# A nanobody interface on an Asgard competence-damage inducible protein

An arginine projects from a loop of the target, a putative competence-damage inducible protein from the Asgard group, into a cluster of nanobody side chains. Beside it lie a strand bearing phenylalanines and a helical face of lysines and leucines.

Target sequence, which may be one domain of the protein: MKDNKRVASILLEKNWTVSTAESCTGGLLAHTITNASGSSNYFSNGYITYSDEAKMQELNIPKDAIEEFSSYSGKVAELMAEEVRKKSHSTFGIATTGIAPPGDSSSSFPTGTIFIGISTANKLEHFEFFLRNKSRKRFKRKVVKLALNLLREIVTEQMSKKT

Starting nanobody (VHH) sequence: EVQLLESGGGLVQPGGSLRLSCAASGRTSNILSMAWFRQAPGKERELVSEIDPINVTDYADSVKGRFTISRDNSKNTLYLQMNSLKPEDTAVYYCNARKRVGYGVVEYWGQGTLVTVSS

All structures and binding outcomes here come from computation, not experiment. Residues are numbered sequentially along each chain, not by an antibody scheme. Each round mutates the incumbent, the best design so far, and is judged against it.

In the starting model, target Arg132 forms salt bridges with binder Glu50 and Glu107, hydrogen-bonds to binder Ser33 and Asn96, and rests against binder Phe37 and Arg98. The binder's CDR2 loop covers target Phe129 and the helical face, while CDR3 reaches target Phe109, Glu128 and Phe130.

## CDR3 and the aromatic patch

Round 1 puts proline in place of Gly104, and the predicted association is disfavored relative to the incumbent. This CDR3 glycine has no persistent target contact, so no lost interaction explains why the variant cannot be placed reliably. Proline may restrict a backbone shape that the loop needs.

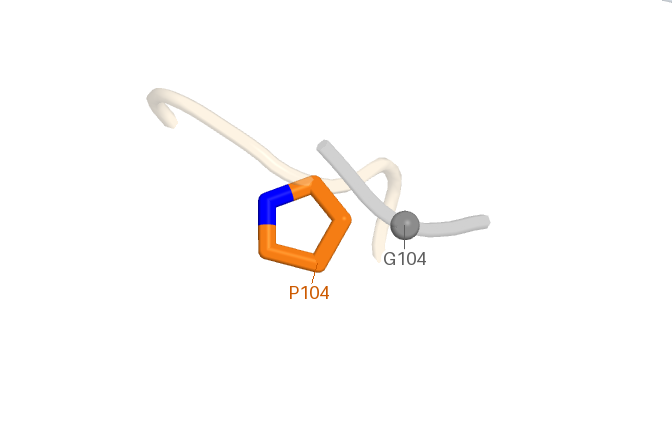
Proline in place of binder Gly104, with the old residue gray and the new one orange; target residues, blue in close-ups, are too distant to appear. Here and below, any dashes link polar atoms that lie close in one sampled model; only those that persist from model to model count as bonds in the text.

In round 2, asparagine in place of Arg100 greatly hinders predicted binding. The CDR3 arginine lies against target Phe109 and forms a salt bridge with target Glu128, whereas the variant has no dependable binding geometry. Asparagine is shorter and neutral, and probably cannot reproduce either interaction.

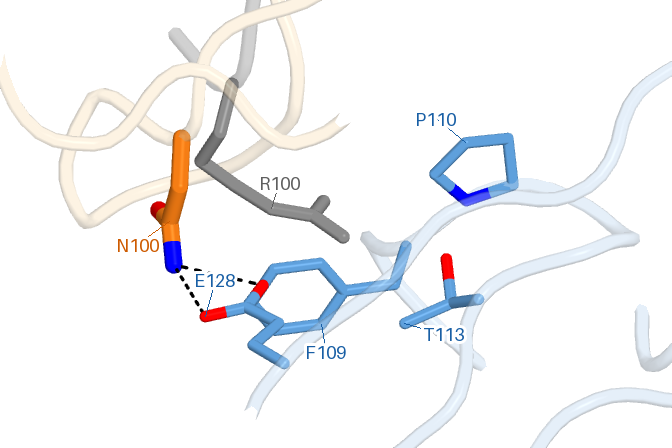
Asparagine in place of binder Arg100, with target Phe109, Pro110, Thr113 and Glu128.

With threonine in place of Pro53 and isoleucine in place of Val105 in round 3, modelled binding rises. In CDR2, the proline rests on target Phe129, while the threonine only grazes target Glu128 and Phe129. In CDR3, isoleucine keeps valine's contact with target Phe130. A more flexible CDR2 or fuller coverage of that ring could account for the gain, but the two effects cannot be separated. Both mutations pass into the new incumbent.

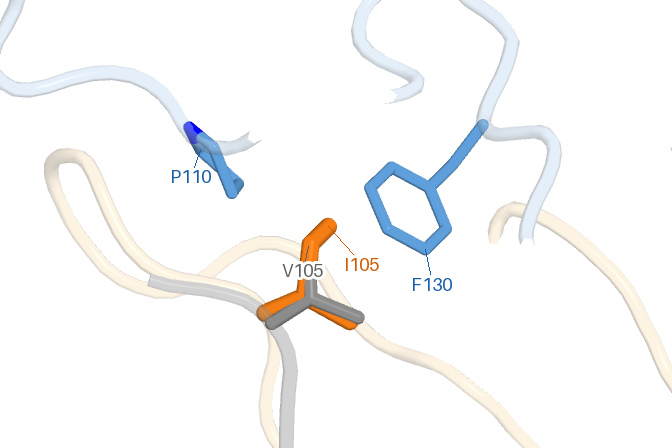
Isoleucine in place of binder Val105, with target Pro110 and Phe130.

## The helical face and the charged contacts

Round 4 combines lysine in place of Val56 with threonine in place of Tyr103, and the computed association is strongly disfavored. Binder Val56 sits against Lys145, Leu146 and Asn149 of the target helix, and binder Tyr103 covers target Ser108 and Phe109. The variant's position on the target is uncertain. A positive charge beside the helix lysines and the loss of an aromatic ring are both plausible causes.

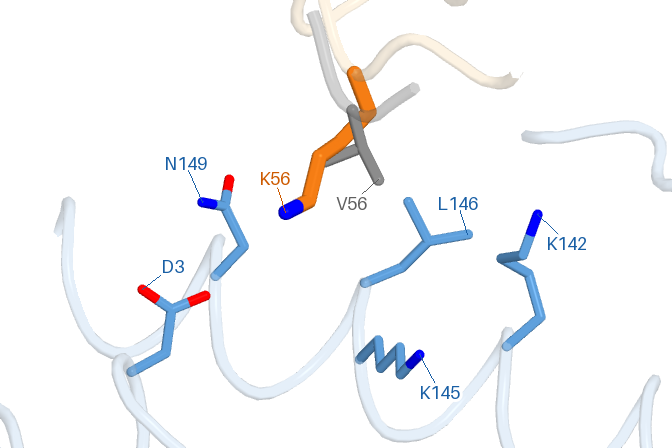
Lysine in place of binder Val56, with target Lys142, Lys145, Leu146 and Asn149.

In round 5, tryptophan in place of Glu107 is predicted to hinder binding severely. The CDR3 glutamate pairs with target Arg132, and the variant yields no trustworthy arrangement of the complex. A bulky neutral ring appears to be a poor substitute for a carboxylate next to this positive charge.

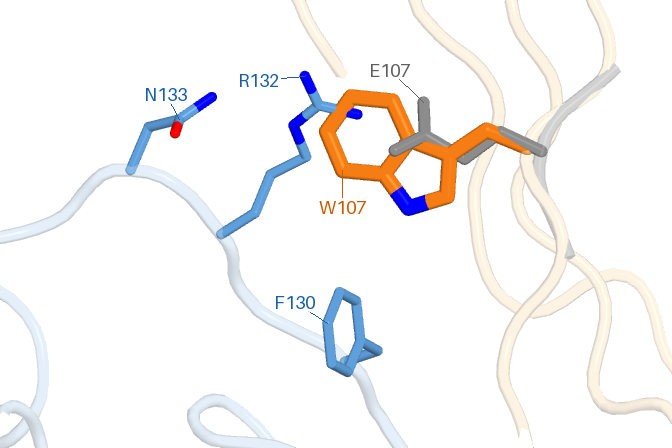
Tryptophan in place of binder Glu107, laid onto the earlier design's pose, with target Phe130, Arg132 and Asn133.

With valine in place of Ile54 and histidine in place of Asp58 in round 6, expected binding falls sharply. Binder Ile54 spans strand and helix, touching target Phe129, Leu146, Asn149 and Leu150, while Asp58 in this incumbent forms salt bridges with target Lys142 and Lys145. The variant's contacts cannot be assigned. Valine offers less nonpolar surface and histidine lacks the negative charge, so either CDR2 mutation could be responsible.

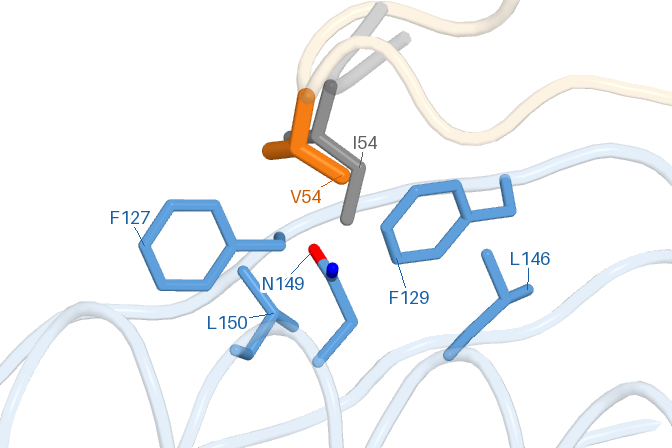
Valine in place of binder Ile54, with target Phe127, Phe129, Leu146, Asn149 and Leu150.

For the round 7 binder, carrying tyrosine in place of Thr53 and arginine in place of Asp58, the modelled association is heavily disfavored. Binder Thr53 has only a glancing contact with the target strand, whereas Asp58 engages the helix lysines. No reliable complex emerges. Arginine would be expected to repel those lysines, although crowding by the tyrosine may also contribute.

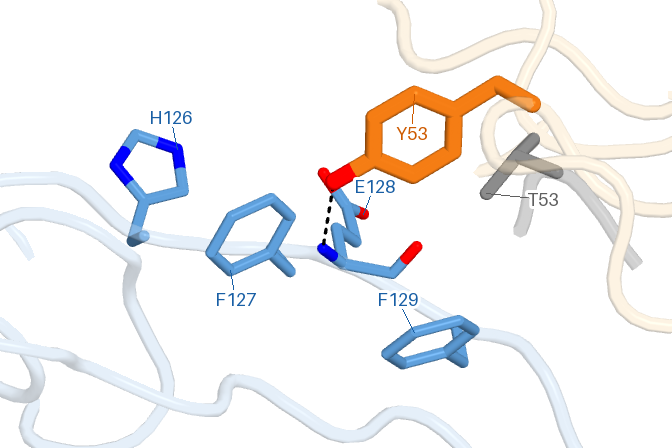
Tyrosine in place of binder Thr53, with target His126, Phe127, Glu128 and Phe129.

In round 8, isoleucine in place of Leu32 together with glutamate in place of Asp58 greatly hinders computed binding. Leu32, in the binder's CDR1, lies on target Glu128 and Phe130, and the variant is too poorly placed to show whether these contacts or the lysine salt bridges survive. Both mutations preserve chemical character, which suggests that branching or length matters at one position or both.

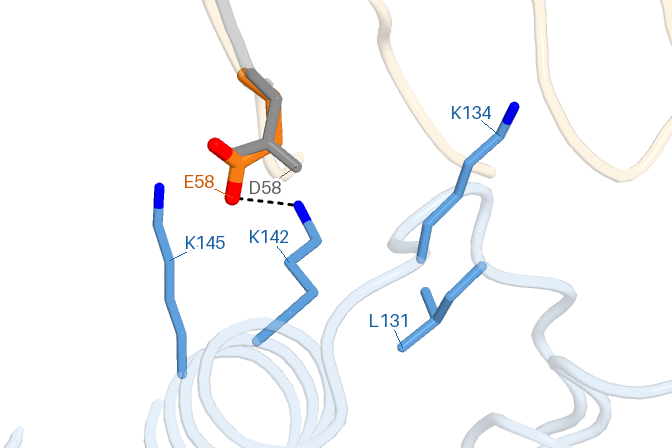
Glutamate in place of binder Asp58, with target Leu131, Lys134, Lys142 and Lys145.

With methionine in place of Thr57 and glycine in place of Asp58 in round 9, predicted binding falls. The backbone hydrogen bond between binder Thr57 and target Lys145 gives way to a faint contact, and the glycine makes no lasting contact at all. The missing salt bridges are a likely cost, though the mutation at position 57 may share the blame.

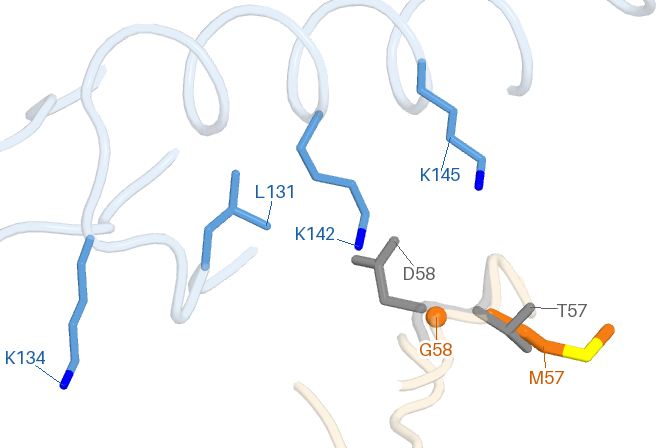
Methionine in place of binder Thr57 and glycine in place of Asp58, with target Leu131, Lys134, Lys142 and Lys145.

## CDR1, CDR2 and the central strand

Round 10 puts aspartate in place of Ser29, and the predicted association is about on par with the incumbent. Neither residue at this CDR1 position engages the target consistently, so the added charge presumably has no partner. The round 3 design remains the incumbent.

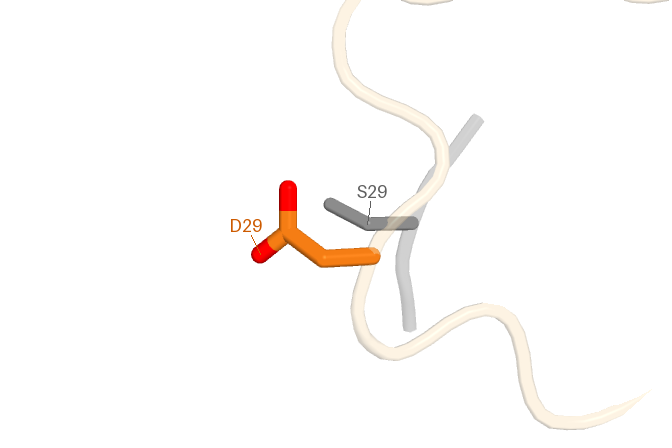
Aspartate in place of binder Ser29, with no target residue near enough to be drawn.

In round 11, tyrosine in place of Asp52 greatly helps modelled binding. The aspartate touches only target Phe129, while the tyrosine also reaches target Leu131, Lys142 and Leu146. Its ring probably fills a largely nonpolar space between strand and helix, where a small carboxylate is poorly suited. Binder Leu32 loses its contact with target Phe130, evidently at a tolerable cost. This design becomes the incumbent.

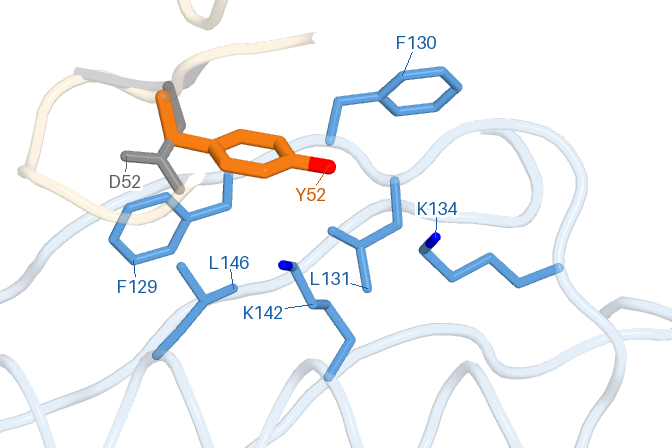
Tyrosine in place of binder Asp52, with target Phe129, Leu131, Lys142 and Leu146.

With aspartate in place of Glu50 in round 12, computed binding falls. The glutamate both lies along target Arg132 and forms a salt bridge with it, whereas aspartate retains only the bridge. Glutamate's extra methylene therefore seems to supply useful packing beyond the charge.

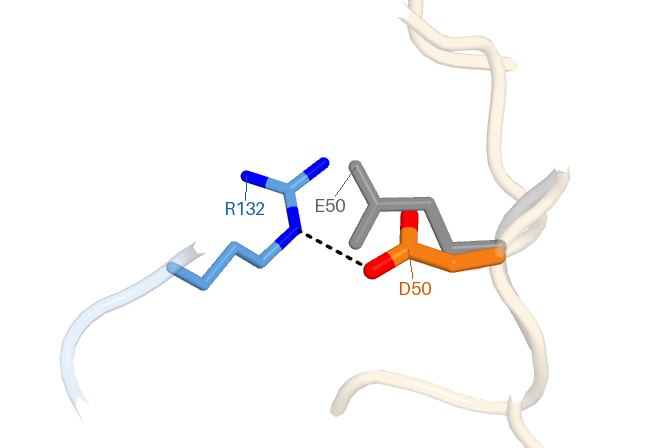
Aspartate in place of binder Glu50, with target Arg132.

Round 13 pairs histidine in place of Leu32 with serine in place of Arg100, and the expected association is disfavored relative to the incumbent. Where leucine touches target Glu128, histidine meets target Phe129 and Phe130 and hydrogen-bonds to the latter's backbone. Serine merely brushes target Phe130, giving up arginine's hold on target Phe109 and Glu128. Elsewhere, binder Asp58 gains packing against target Lys142, and binder Asp61 gains a salt bridge with target Arg138. In light of round 2, losing the arginine probably outweighs these additions.

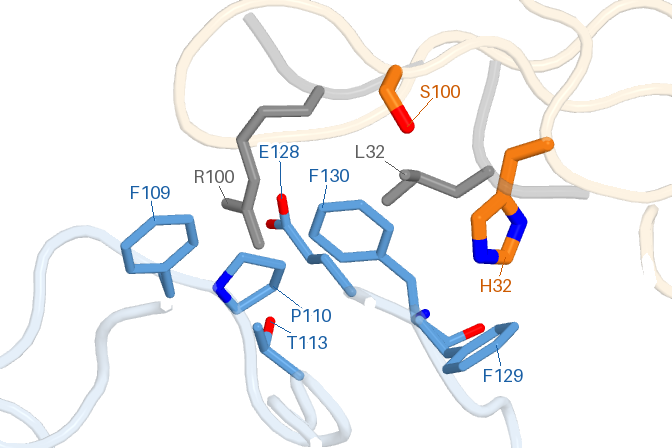
Histidine in place of binder Leu32 and serine in place of Arg100, with target Phe109, Glu128, Phe129 and Phe130.

In round 14, asparagine in place of Tyr52 severely hinders predicted binding. Contact with target Leu131, Lys142 and Leu146 disappears, leaving only Phe129, as with the original aspartate. Because asparagine is neutral, the tyrosine's advantage seems to come from its size and ring, and not simply from removing a charge.

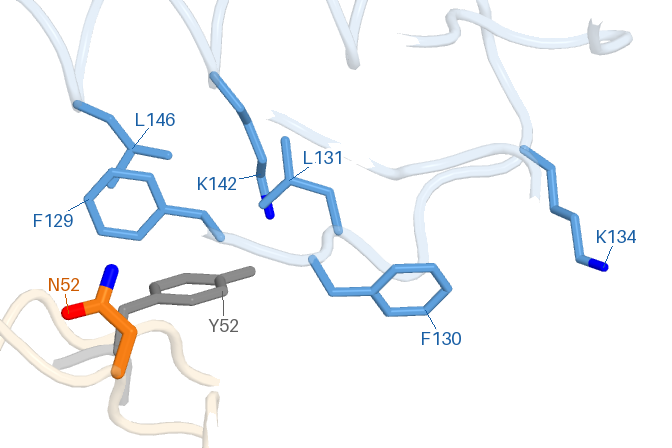
Asparagine in place of binder Tyr52, with target Phe129, Leu131, Lys142 and Leu146.

With arginine in place of Tyr52 in round 15, modelled binding falls steeply. The tyrosine's fit between strand and helix is lost, and the variant finds no convincing placement. Length alone appears insufficient, perhaps because arginine brings a positive charge among the target's leucines and close to its Lys142. The incumbent keeps Tyr52.

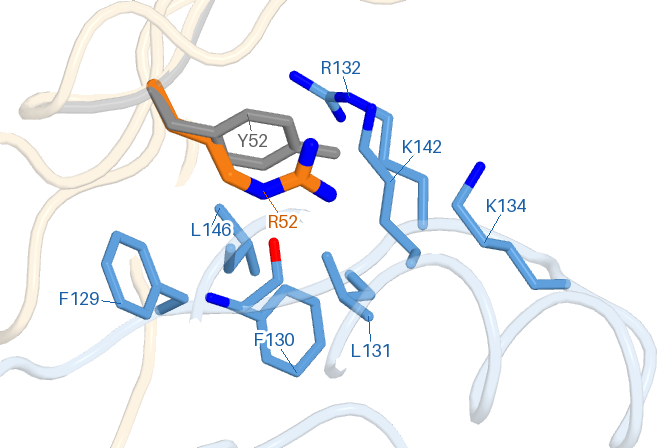
Arginine in place of binder Tyr52, laid onto the earlier design's pose, with target Phe129, Leu131, Lys134, Lys142 and Leu146.

## The surroundings of target Arg132

For the round 16 binder, carrying leucine in place of Arg98, the computed association is favored over the incumbent. The CDR3 arginine rests against target Phe130 and Arg132, bringing like charges close together. Leucine keeps both contacts without the charge, so relief of repulsion is the likely explanation. The mutation is carried forward.

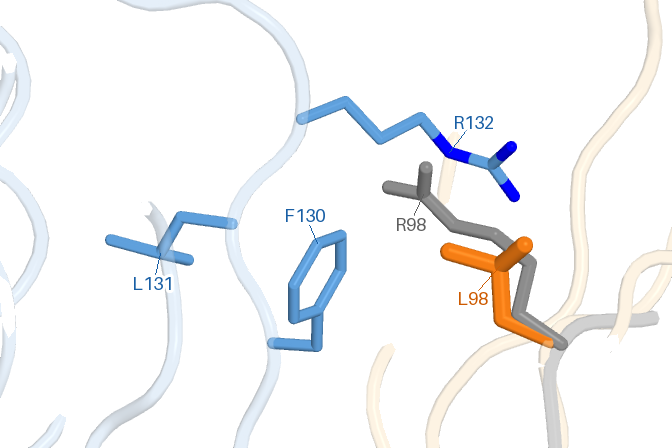
Leucine in place of binder Arg98, with target Phe130, Leu131 and Arg132.

In round 17, arginine in place of Ser33 hinders predicted binding. By now this CDR1 serine only skims target Arg132, and its replacement makes no stable target contact. Binder Phe37 and Glu50 both lose their contacts with Arg132, including the Glu50 salt bridge. Binder Leu32 regains target Phe130 and binder Asp58 regains its bridge to target Lys145, apparently without compensating. The large cation may disturb the pocket that holds the target's arginine, and it is not retained.

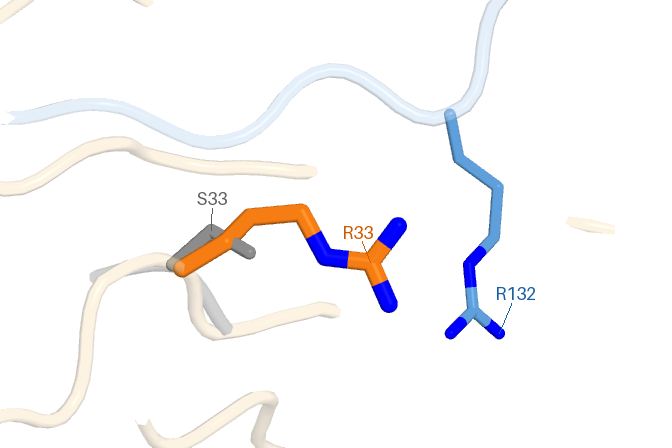
Arginine in place of binder Ser33, with target Arg132.

## The whole interface

The best design is the one from round 16, with predicted binding far better than the start and a confidently modelled interface. It carries tyrosine in place of Asp52, threonine in place of Pro53, leucine in place of Arg98 and isoleucine in place of Val105.

Final nanobody sequence: EVQLLESGGGLVQPGGSLRLSCAASGRTSNILSMAWFRQAPGKERELVSEIYTINVTDYADSVKGRFTISRDNSKNTLYLQMNSLKPEDTAVYYCNALKRVGYGIVEYWGQGTLVTVSS

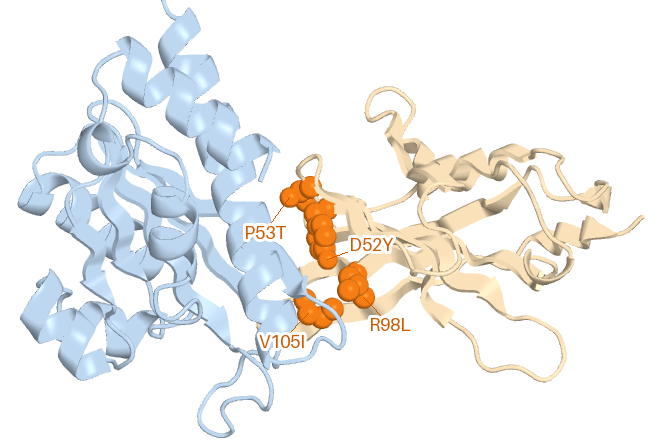
The final complex, with the target pale blue, the binder pale orange and the side chains that differ from the start as orange spheres.

Around target Arg132, the predictions favor an acidic pocket with nonpolar walls. Binder positions 50 and 107 suit glutamate, with length as well as charge mattering at 50, and position 98 prefers leucine to arginine. Binder Phe37 and Asn96 complete the pocket, although neither is tested by mutation.

Between the target's strand and helix, the predictions favor an aromatic ring at binder position 52, alongside nonpolar Ile54 and Val56, with Asp58 facing the target's lysines. In the final model, that aspartate pairs with target Lys134 and Lys142. On the CDR3 side, they favor a long cation at binder position 100 to span target Phe109 and Glu128, with binder Tyr103 and Ile105 covering target Phe109 and Phe130, respectively. Support for binder positions 53, 54, 56, 58, 103 and 105 comes only from paired mutations and is less certain.

The predictions argue against arginine at binder positions 33, 52 and 98, against short polar side chains at 52 and 100, and against giving up the acid at 107 or, more tentatively, at 58.